The target is a type II toxin-antitoxin system RelE/ParE family toxin from Corynebacterium variabile.

Target sequence: MRFAQQDLKEYWLGGRLPRRVPPELRKRLSMKLATLAAVTSLEQLRIPPSNNLEKLRGDWDGYFSIRANQKYRIVFRWTEEGADDVDIIDYH

Starting minibinder sequence: SVNVNLLDNFSPEERLIMHNFLIDAKTGKGLSESQKRKIKALNKRFKEILAKTLHLLEHGDERTPEFAKEFKSLVAQLKSILKQYEAVKAQ

Co-folded model of the target and the binder:
């Protein structure tokens, strides 16, 4: 799994929560990142349905997302090596 | 006491091991066929435990002793998988 931004990569490897991420999302971000890193196909991300796996359009064409909450999404490209350009964004 | 933030339950060393494990489970790059097979089986178990952990965090009552016991058990199982991965990589 590869990250779009250094602050999220550092969090994944033992650093602090990126300041741009609301603290209440820490628990869910951790679980979703671990799940995203572990899955071997996009279809596995449809469970649980609350992930709301979507293919994005417009400025995010070629990306997929899963929800972290009503406002934030984890966005990524999907390659043969798994998730790439992983980031968390405000996408209300 | 239970820290419900999953990654906070893993040291930086354990997080690096987990990172490498999850890459190896997807790519198998530079691994023997025996190592690939073992690591794929470990990843299947890892995903099952993560699903149980997510379910517990979404539906459980964090204030109860039962929650703390189950969450600690799930984290210990994830760590056990990482130790088994290290043993596979050492062979």
């Amino acid at each position: 799994m590869r990250f779009a931004q250094q602050d999220l990569k550092e969090y994944w490897l033992g650093g602090r929560l990126p300041r741009r991420v609301p603290p209440e999302l820490r628990k869910r971000l951790s679980m979703k990142l671990a799940t995203l890193a572990a899955v071997t196909s996009l279809e596995q991300l449809r469970i649980p349905p609350s992930n709301n796996l979507e293919k994005l359009r417009g400025d995010w064409d070629g990306y997929f997302s899963i929800r972290a909450n009503q406002k934030y999404r984890i966005v990524f490209r999907w390659t043969e090596e798994g998730a790439d350009d992983v980031d968390i964004i405000d996408y209300h | 006491s239970v820290n419900v933030n999953l990654l906070d339950n893993f040291s930086p060393e354990e997080r690096l091991i987990m990172h490498n494990f999850l890459i190896d489970a997807k790519t198998g790059k530079g691994l023997s066929e025996s190592q690939k097979r073992k690591i794929k089986a470990l990843n299947k178990r890892f995903k099952e435990i993560l699903a149980k952990t997510l379910h517990l965090l979404e539906h459980g009552d964090e204030r109860t002793p039962e929650f703390a016991k189950e969450f600690k058990s799930l984290v210990a199982q994830l760590k056990s998988i990482l130790k088994q991965y290290e043993a596979v990589k050492a062979q």

All structures and effects described here are model predictions, and none has been tested by experiment.

## Trial 1: position 62

The first mutation is E to D at position 62, in a binder loop where E62 forms a salt bridge with target K27. The variant is predicted to bind much worse, so the starting design remains the parent sequence, the one on which new mutations are made.

D62 holds no steady contact with the target, and binder L22 and N43 lose touch with target A38. Aspartate keeps the charge but is one methylene shorter, probably too short for this salt bridge.

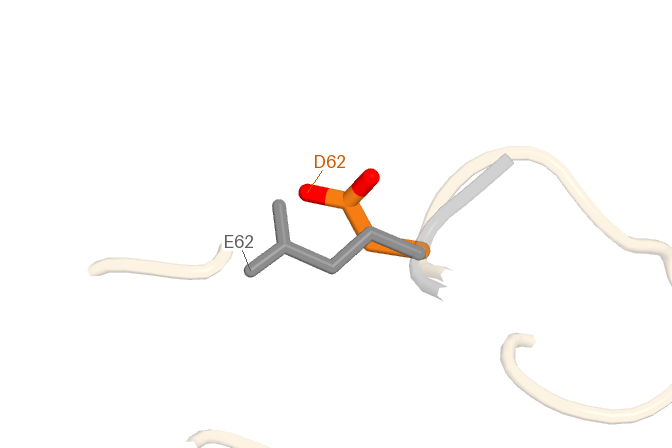
E to D at position 62, with the old binder laid onto the new pose: the old side chain is gray, the new one orange, and target residues, blue in other close-ups, are too distant to appear. Only one of the repeated predictions is pictured each time, with dashes for its possible hydrogen bonds; the text counts only contacts that most of the models share.

## Trial 2: position 26

In the binder's first helix, K26 hydrogen bonds to the backbone of target A37 and V39 and rests against G82. With K to A at position 26, predicted binding is worse.

A26 only grazes target E81. Binder K29 gains a salt bridge to that glutamate, but binder N43 loses its hydrogen bond to target A38. The likely cost is the lysine's amino group, a good donor for backbone carbonyls.

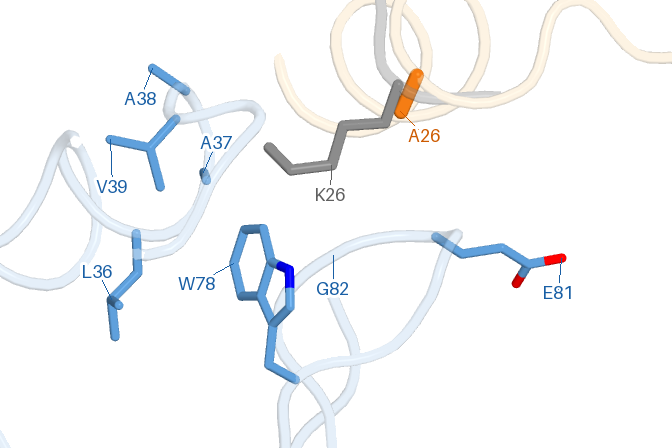
K to A at position 26, with target A37, V39, E81 and G82.

## Trial 3: position 26

K to G at position 26 removes the whole side chain that reaches target A37, V39 and G82. This variant is predicted to bind worse than the parent sequence.

G26 hardly meets target E81. Binder K47 takes over hydrogen bonding to target A37 and V39, while binder N5 leaves target R26 and K27 for S30. These replacements apparently fall short, and glycine may also loosen the helix.

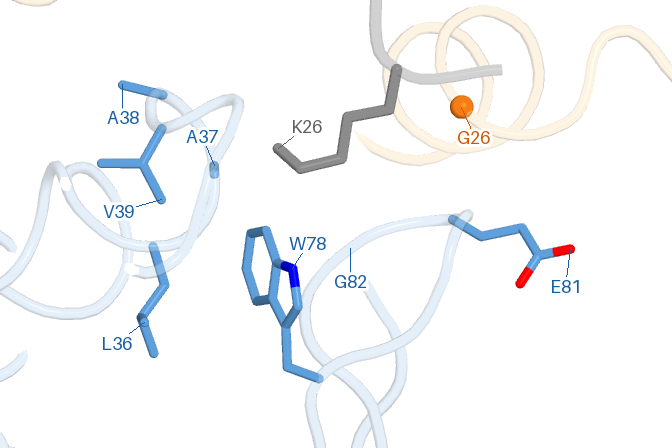
K to G at position 26, near target A37, V39, E81 and G82.

## Trial 4: positions 12 and 22

This trial pairs P to Y at position 12 with L to Y at position 22, both in the first helix. Binder P12 brushes target L13, and L22 sits against target W12, A37 and A38. The pair is predicted to bind much worse.

The binder can no longer be placed reliably on the target. Tyrosine may be too bulky for the space L22 fills, though either mutation could be responsible.

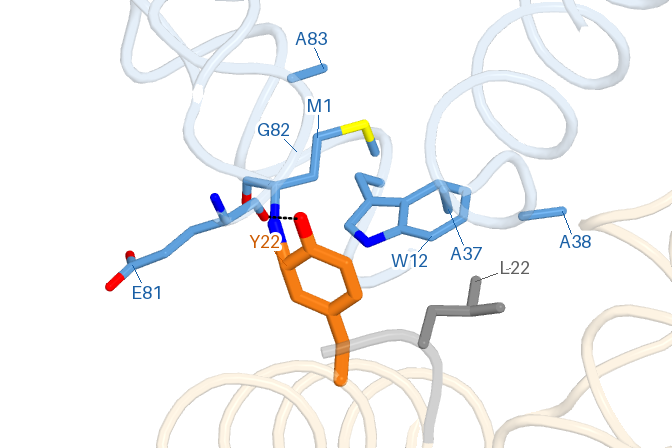
L to Y at position 22, with target W12, A37 and A38.

## Trial 5: positions 6 and 62

Two loop mutations come together, L to A at position 6 and E to L at position 62. In the parent sequence, L6 touches target M31 and E62 pairs with target K27. Modelled binding is far worse.

No dependable arrangement of the complex emerges. Alanine offers less nonpolar surface and leucine cannot form a salt bridge, so both plausibly contribute, in unknown shares.

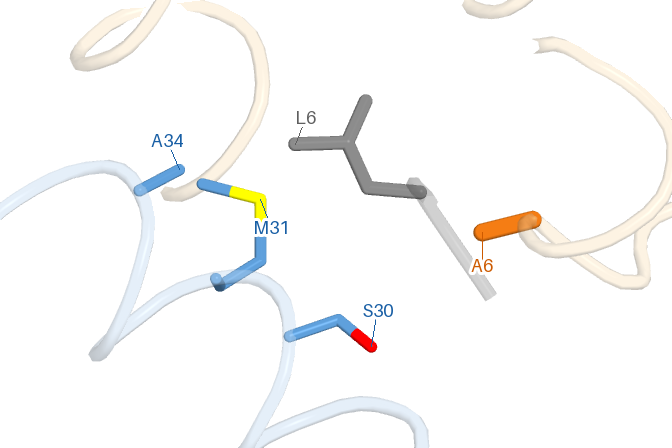
L to A at position 6, laid onto the earlier design's pose, with target S30, M31 and A34.

## Trial 6: position 58

Binder E58, in the second helix, makes only glancing contact with target S50. Changing E to P at position 58 gives a design expected to bind much worse.

Its position on the target is uncertain. Proline lacks the backbone hydrogen that helices use for bonding, so it may distort the segment that presents binder L54 and L57 to target M31.

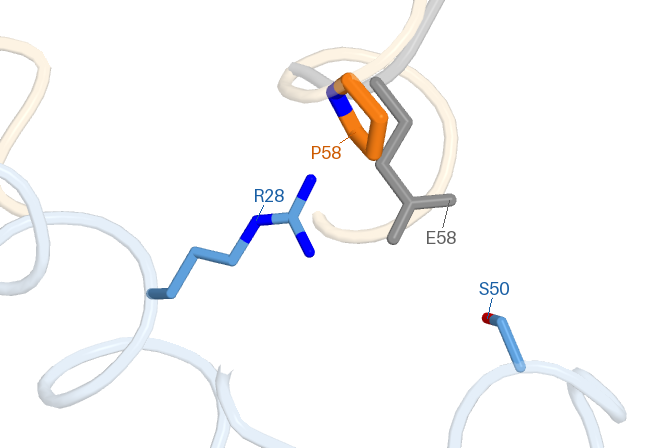
E to P at position 58, beside target R28 and S50.

## Trial 7: position 26

K to W at position 26 puts a large aromatic group in place of the lysine that bonds to the backbone of target A37 and V39. The prediction is worse binding.

The binder shifts, and W26 lies against target R2, T79, E81 and D84. Binder L50 gains contact with target A37 and A38, and N5 trades target R26 and K27 for S30. Packing against this largely polar patch seems a poor substitute for the lysine's hydrogen bonds.

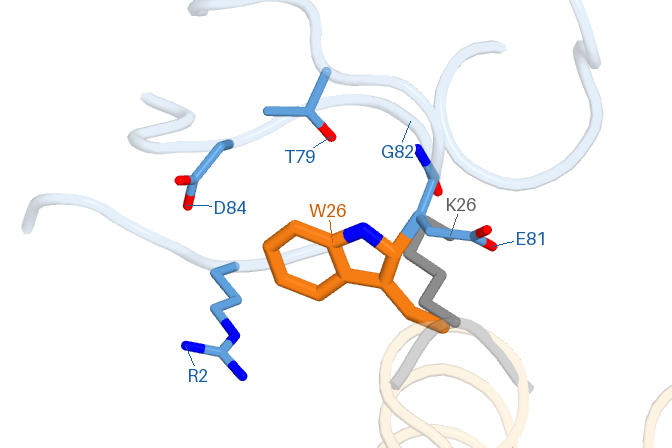
K to W at position 26, with the old binder laid onto the new pose, near target R2, T79, E81 and D84.

## Trial 8: position 22

L to I at position 22 swaps in an isomer of the residue that meets target W12, A37 and A38. The variant is predicted to bind worse.

I22 keeps target W12 and A37 but misses A38. Binder K26, N43 and K47 also lose contacts with target G82, A38 and T40, respectively. Isoleucine branches nearer the backbone, which suggests that shape matters here as well as hydrophobicity.

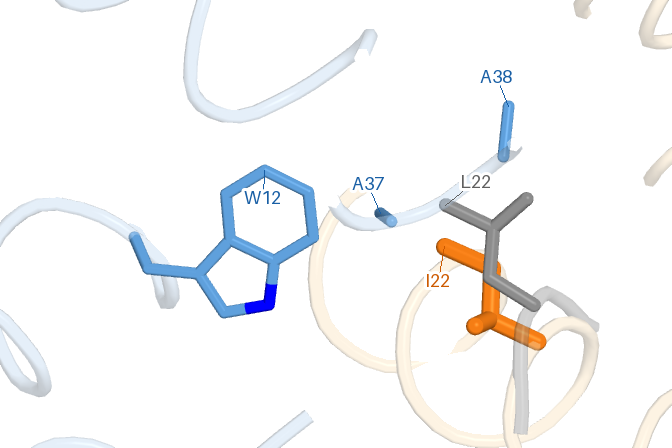
L to I at position 22, facing target W12, A37 and A38.

## Trial 9: position 23

Binder I23, in the first helix, lightly touches target M1. With I to V at position 23, the design is predicted to bind much better, and it becomes the parent sequence.

V23 has no consistent target contact, and binder N5 stops packing against target K27 while keeping its hydrogen bond. These contacts do not explain the gain. A smaller side chain might let the helix settle more comfortably, but that is conjecture.

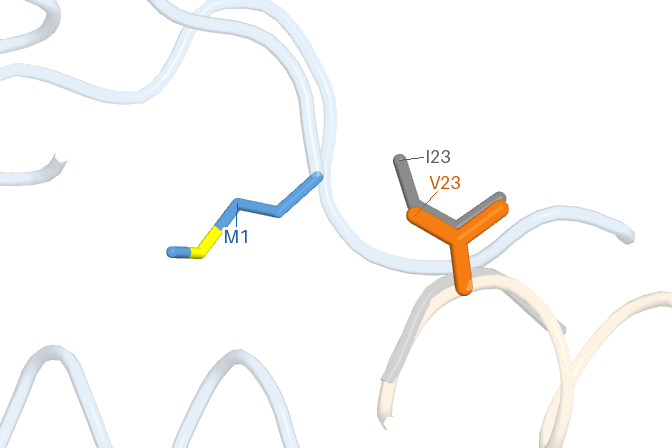
I to V at position 23, next to target M1.

## Trial 10: position 6

On the parent sequence that now carries V23, L to V at position 6 shortens the loop residue lying against target M31. Predicted binding is much worse.

V6 still reaches target M31 and adds S30, but its neighbors rearrange. Binder N5 moves its hydrogen bonding from target K27 to Y11 and R26, and binder L7 loses target Y11. The shorter, branched valine probably pulls the loop into a less favorable position.

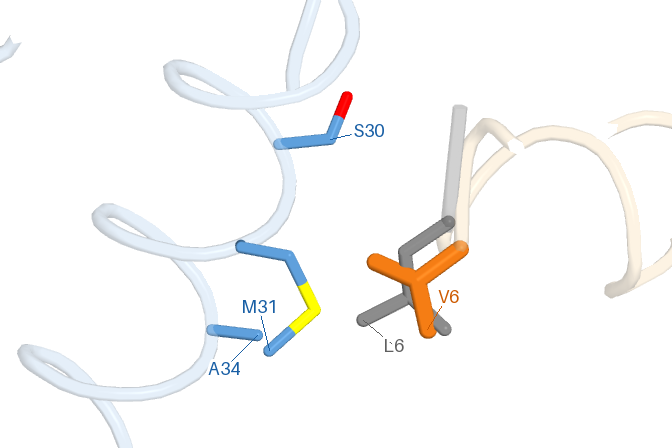
L to V at position 6, with target S30, M31 and A34.

## Trial 11: position 8

In the same binder loop, D8 forms a salt bridge with target R26. The mutation D to Y at position 8 yields a variant predicted to bind far worse.

No trustworthy binding geometry is found. Neutral tyrosine cannot replace the charge pairing, which may be what secures this part of the loop.

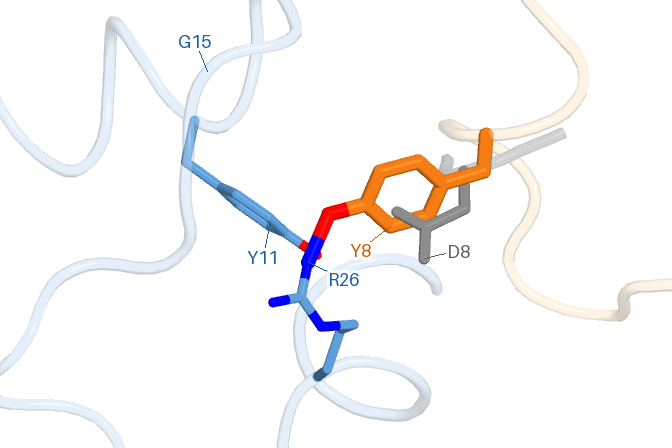
D to Y at position 8, near target Y11, G15 and R26.

## Trial 12: position 26

K to F at position 26 replaces the lysine contacting target A37, V39 and G82, this time with binder V23 present. The design is expected to bind much worse than the parent sequence.

Its placement is too uncertain for contacts to be read. Like alanine, glycine and tryptophan, phenylalanine lacks an amino group on a long flexible arm, the likely requirement here.

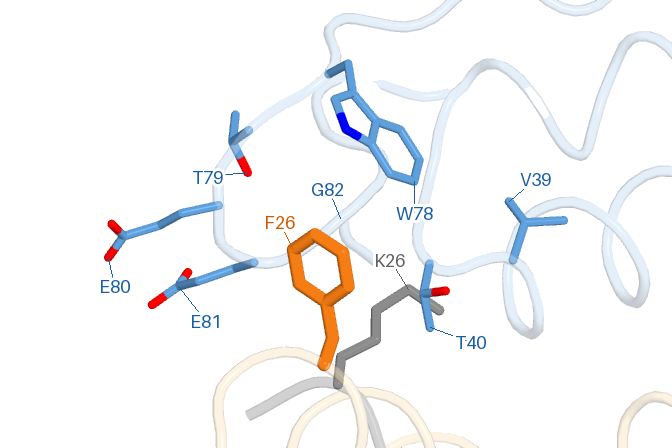
K to F at position 26, with target V39, W78, E81 and G82.

## Trial 13: positions 29 and 58

Here K to R at position 29 accompanies E to S at position 58. In the current parent sequence, loop residue K29 makes a salt bridge with target E81, and E58 hydrogen bonds to target S50. Together the mutations make predicted binding much worse.

The complex has no well-defined arrangement. Arginine keeps the charge but changes its geometry, and serine may be too short to reach target S50. This trial cannot separate the two effects.

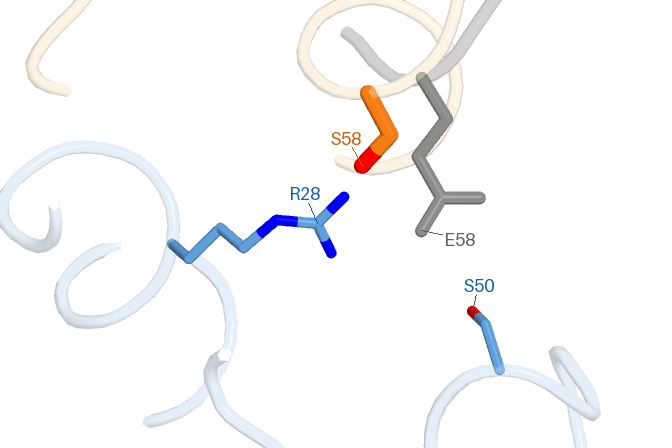
E to S at position 58, laid onto the earlier design's pose, with target R28 and S50.

## Trial 14: position 54

L to F at position 54 enlarges a second-helix residue that, in the parent sequence, rests on target P48. The variant is predicted to bind better, so F54 is carried forward with V23.

F54 spans target M31 and P48, and binder L50 also reaches M31. The backbones of binder L6 and L7 gain hydrogen bonds to target S30. The ring probably fills this nonpolar patch more completely, which may help seat the loop.

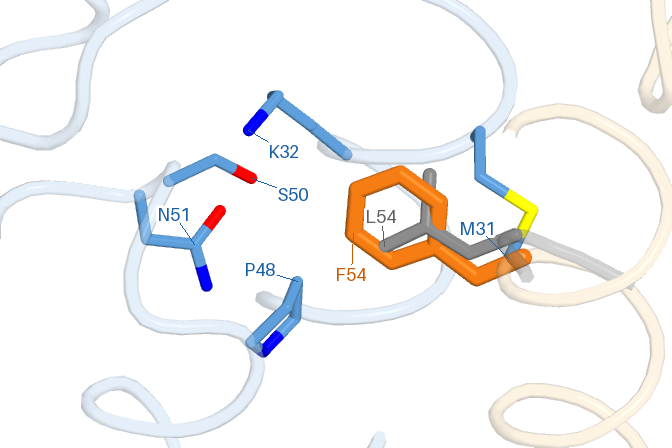
L to F at position 54, with target M31, K32 and P48.

## Trial 15: position 7

Binder L7 nestles against target Y11, W12 and S30, and its backbone bonds to S30. After L to E at position 7, computed binding is far worse.

The binder finds no convincing position on the target. Glutamate would put a charge against a largely aromatic surface, probably giving up both hydrophobic packing and favorable contact with water.

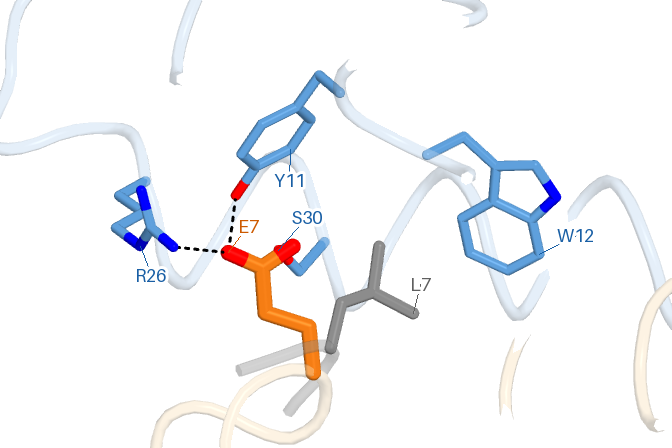
L to E at position 7, among target Y11, W12, R26 and S30.

## Trial 16: position 4

V to H at position 4 alters a loop residue that leans on target K27. This design is predicted to bind much worse.

H4 scarcely reaches that lysine. Binder N5 switches its hydrogen bond from target K27 to S30, and binder L6 and L7 lose their backbone bonds to S30. Valine may suit the lysine's hydrocarbon stem better than a polar ring does, keeping the loop aligned.

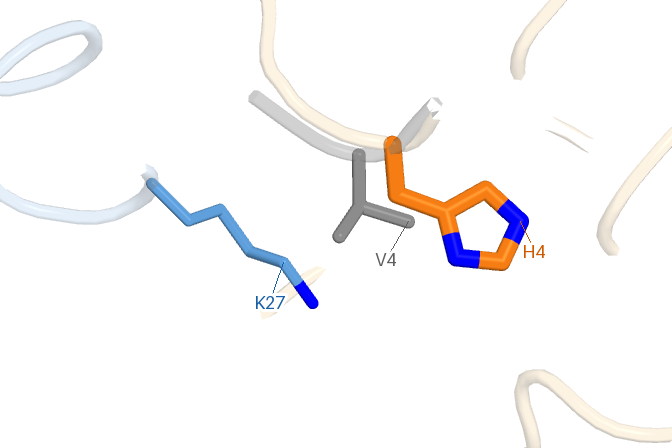
V to H at position 4, beside target K27.

## Trial 17: positions 5 and 12

This trial combines N to S at position 5 with P to K at position 12. Binder N5 touches target R26 and bonds to the backbone of K27, while binder P12 lies against target G14. The pair is predicted to bind better, and both mutations are kept.

S5 retains target R26 without the bond to K27, K12 still meets target G14, and binder L7 loses target Y11. The contacts leave the improvement unexplained. Serine might suit the loop, or lysine the helix, but neither is tested alone.

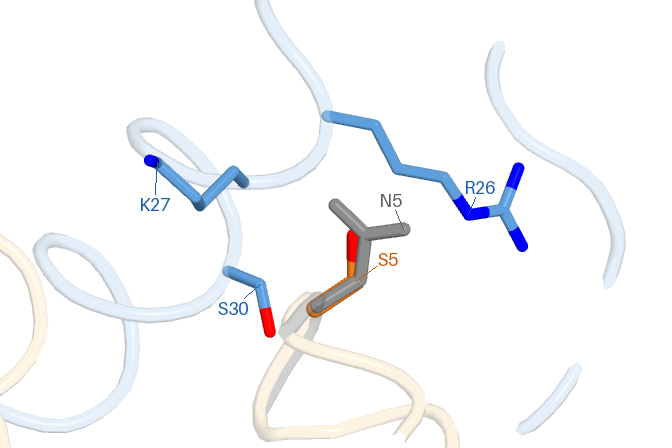
N to S at position 5, with target R26, K27 and S30.

## What the predictions favor

The best design carries N to S at position 5, P to K at position 12, I to V at position 23 and L to F at position 54. It is predicted to bind much better than the starting design, and its interface is modelled with confidence.

Final sequence: SVNVSLLDNFSKEERLIMHNFLVDAKTGKGLSESQKRKIKALNKRFKEILAKTFHLLEHGDERTPEFAKEFKSLVAQLKSILKQYEAVKAQ

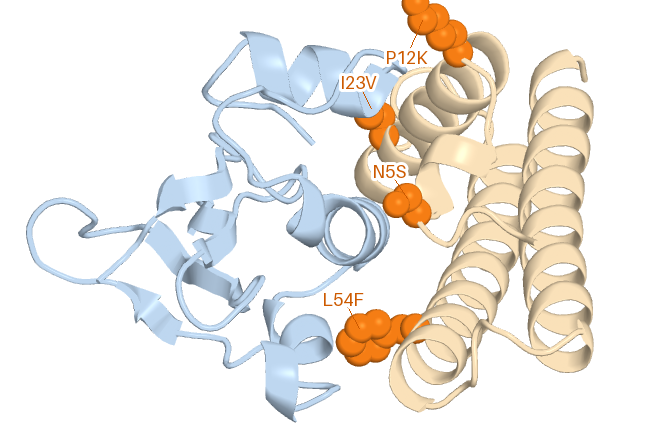
The whole final complex, with the target pale blue, the binder pale orange and the side chains that differ from the start shown as orange spheres.

The predictions favor nonpolar cover for target M31, supplied by binder L6, L50, F54 and L57 together with T53. Phenylalanine is preferred to leucine at position 54, where it also meets target P48. Leucine suits positions 7 and 22, both against target W12, and valine is preferred to isoleucine at position 23.

Around this packing, the favored polar residues have both suitable charge and sufficient reach: binder D8 for target R26, binder E62 for target K27, and binder K26 for the target backbone at A37 and V39. Binder R15, H19, N43 and K47 add hydrogen bonds, though no trial varies them. The binder's N-terminal loop fares best with V4 against target K27 and its backbone bonded to target S30, while binder S5 and K12 are supported only as a pair.

The predictions argue against shortening binder E62, replacing D8 with tyrosine, or exchanging K26 for a small or aromatic residue. They also disfavor histidine at position 4, glutamate at position 7 and proline at position 58. Even conservative swaps need care: at positions 6 and 22, leucine is favored over similar side chains that branch closer to the backbone.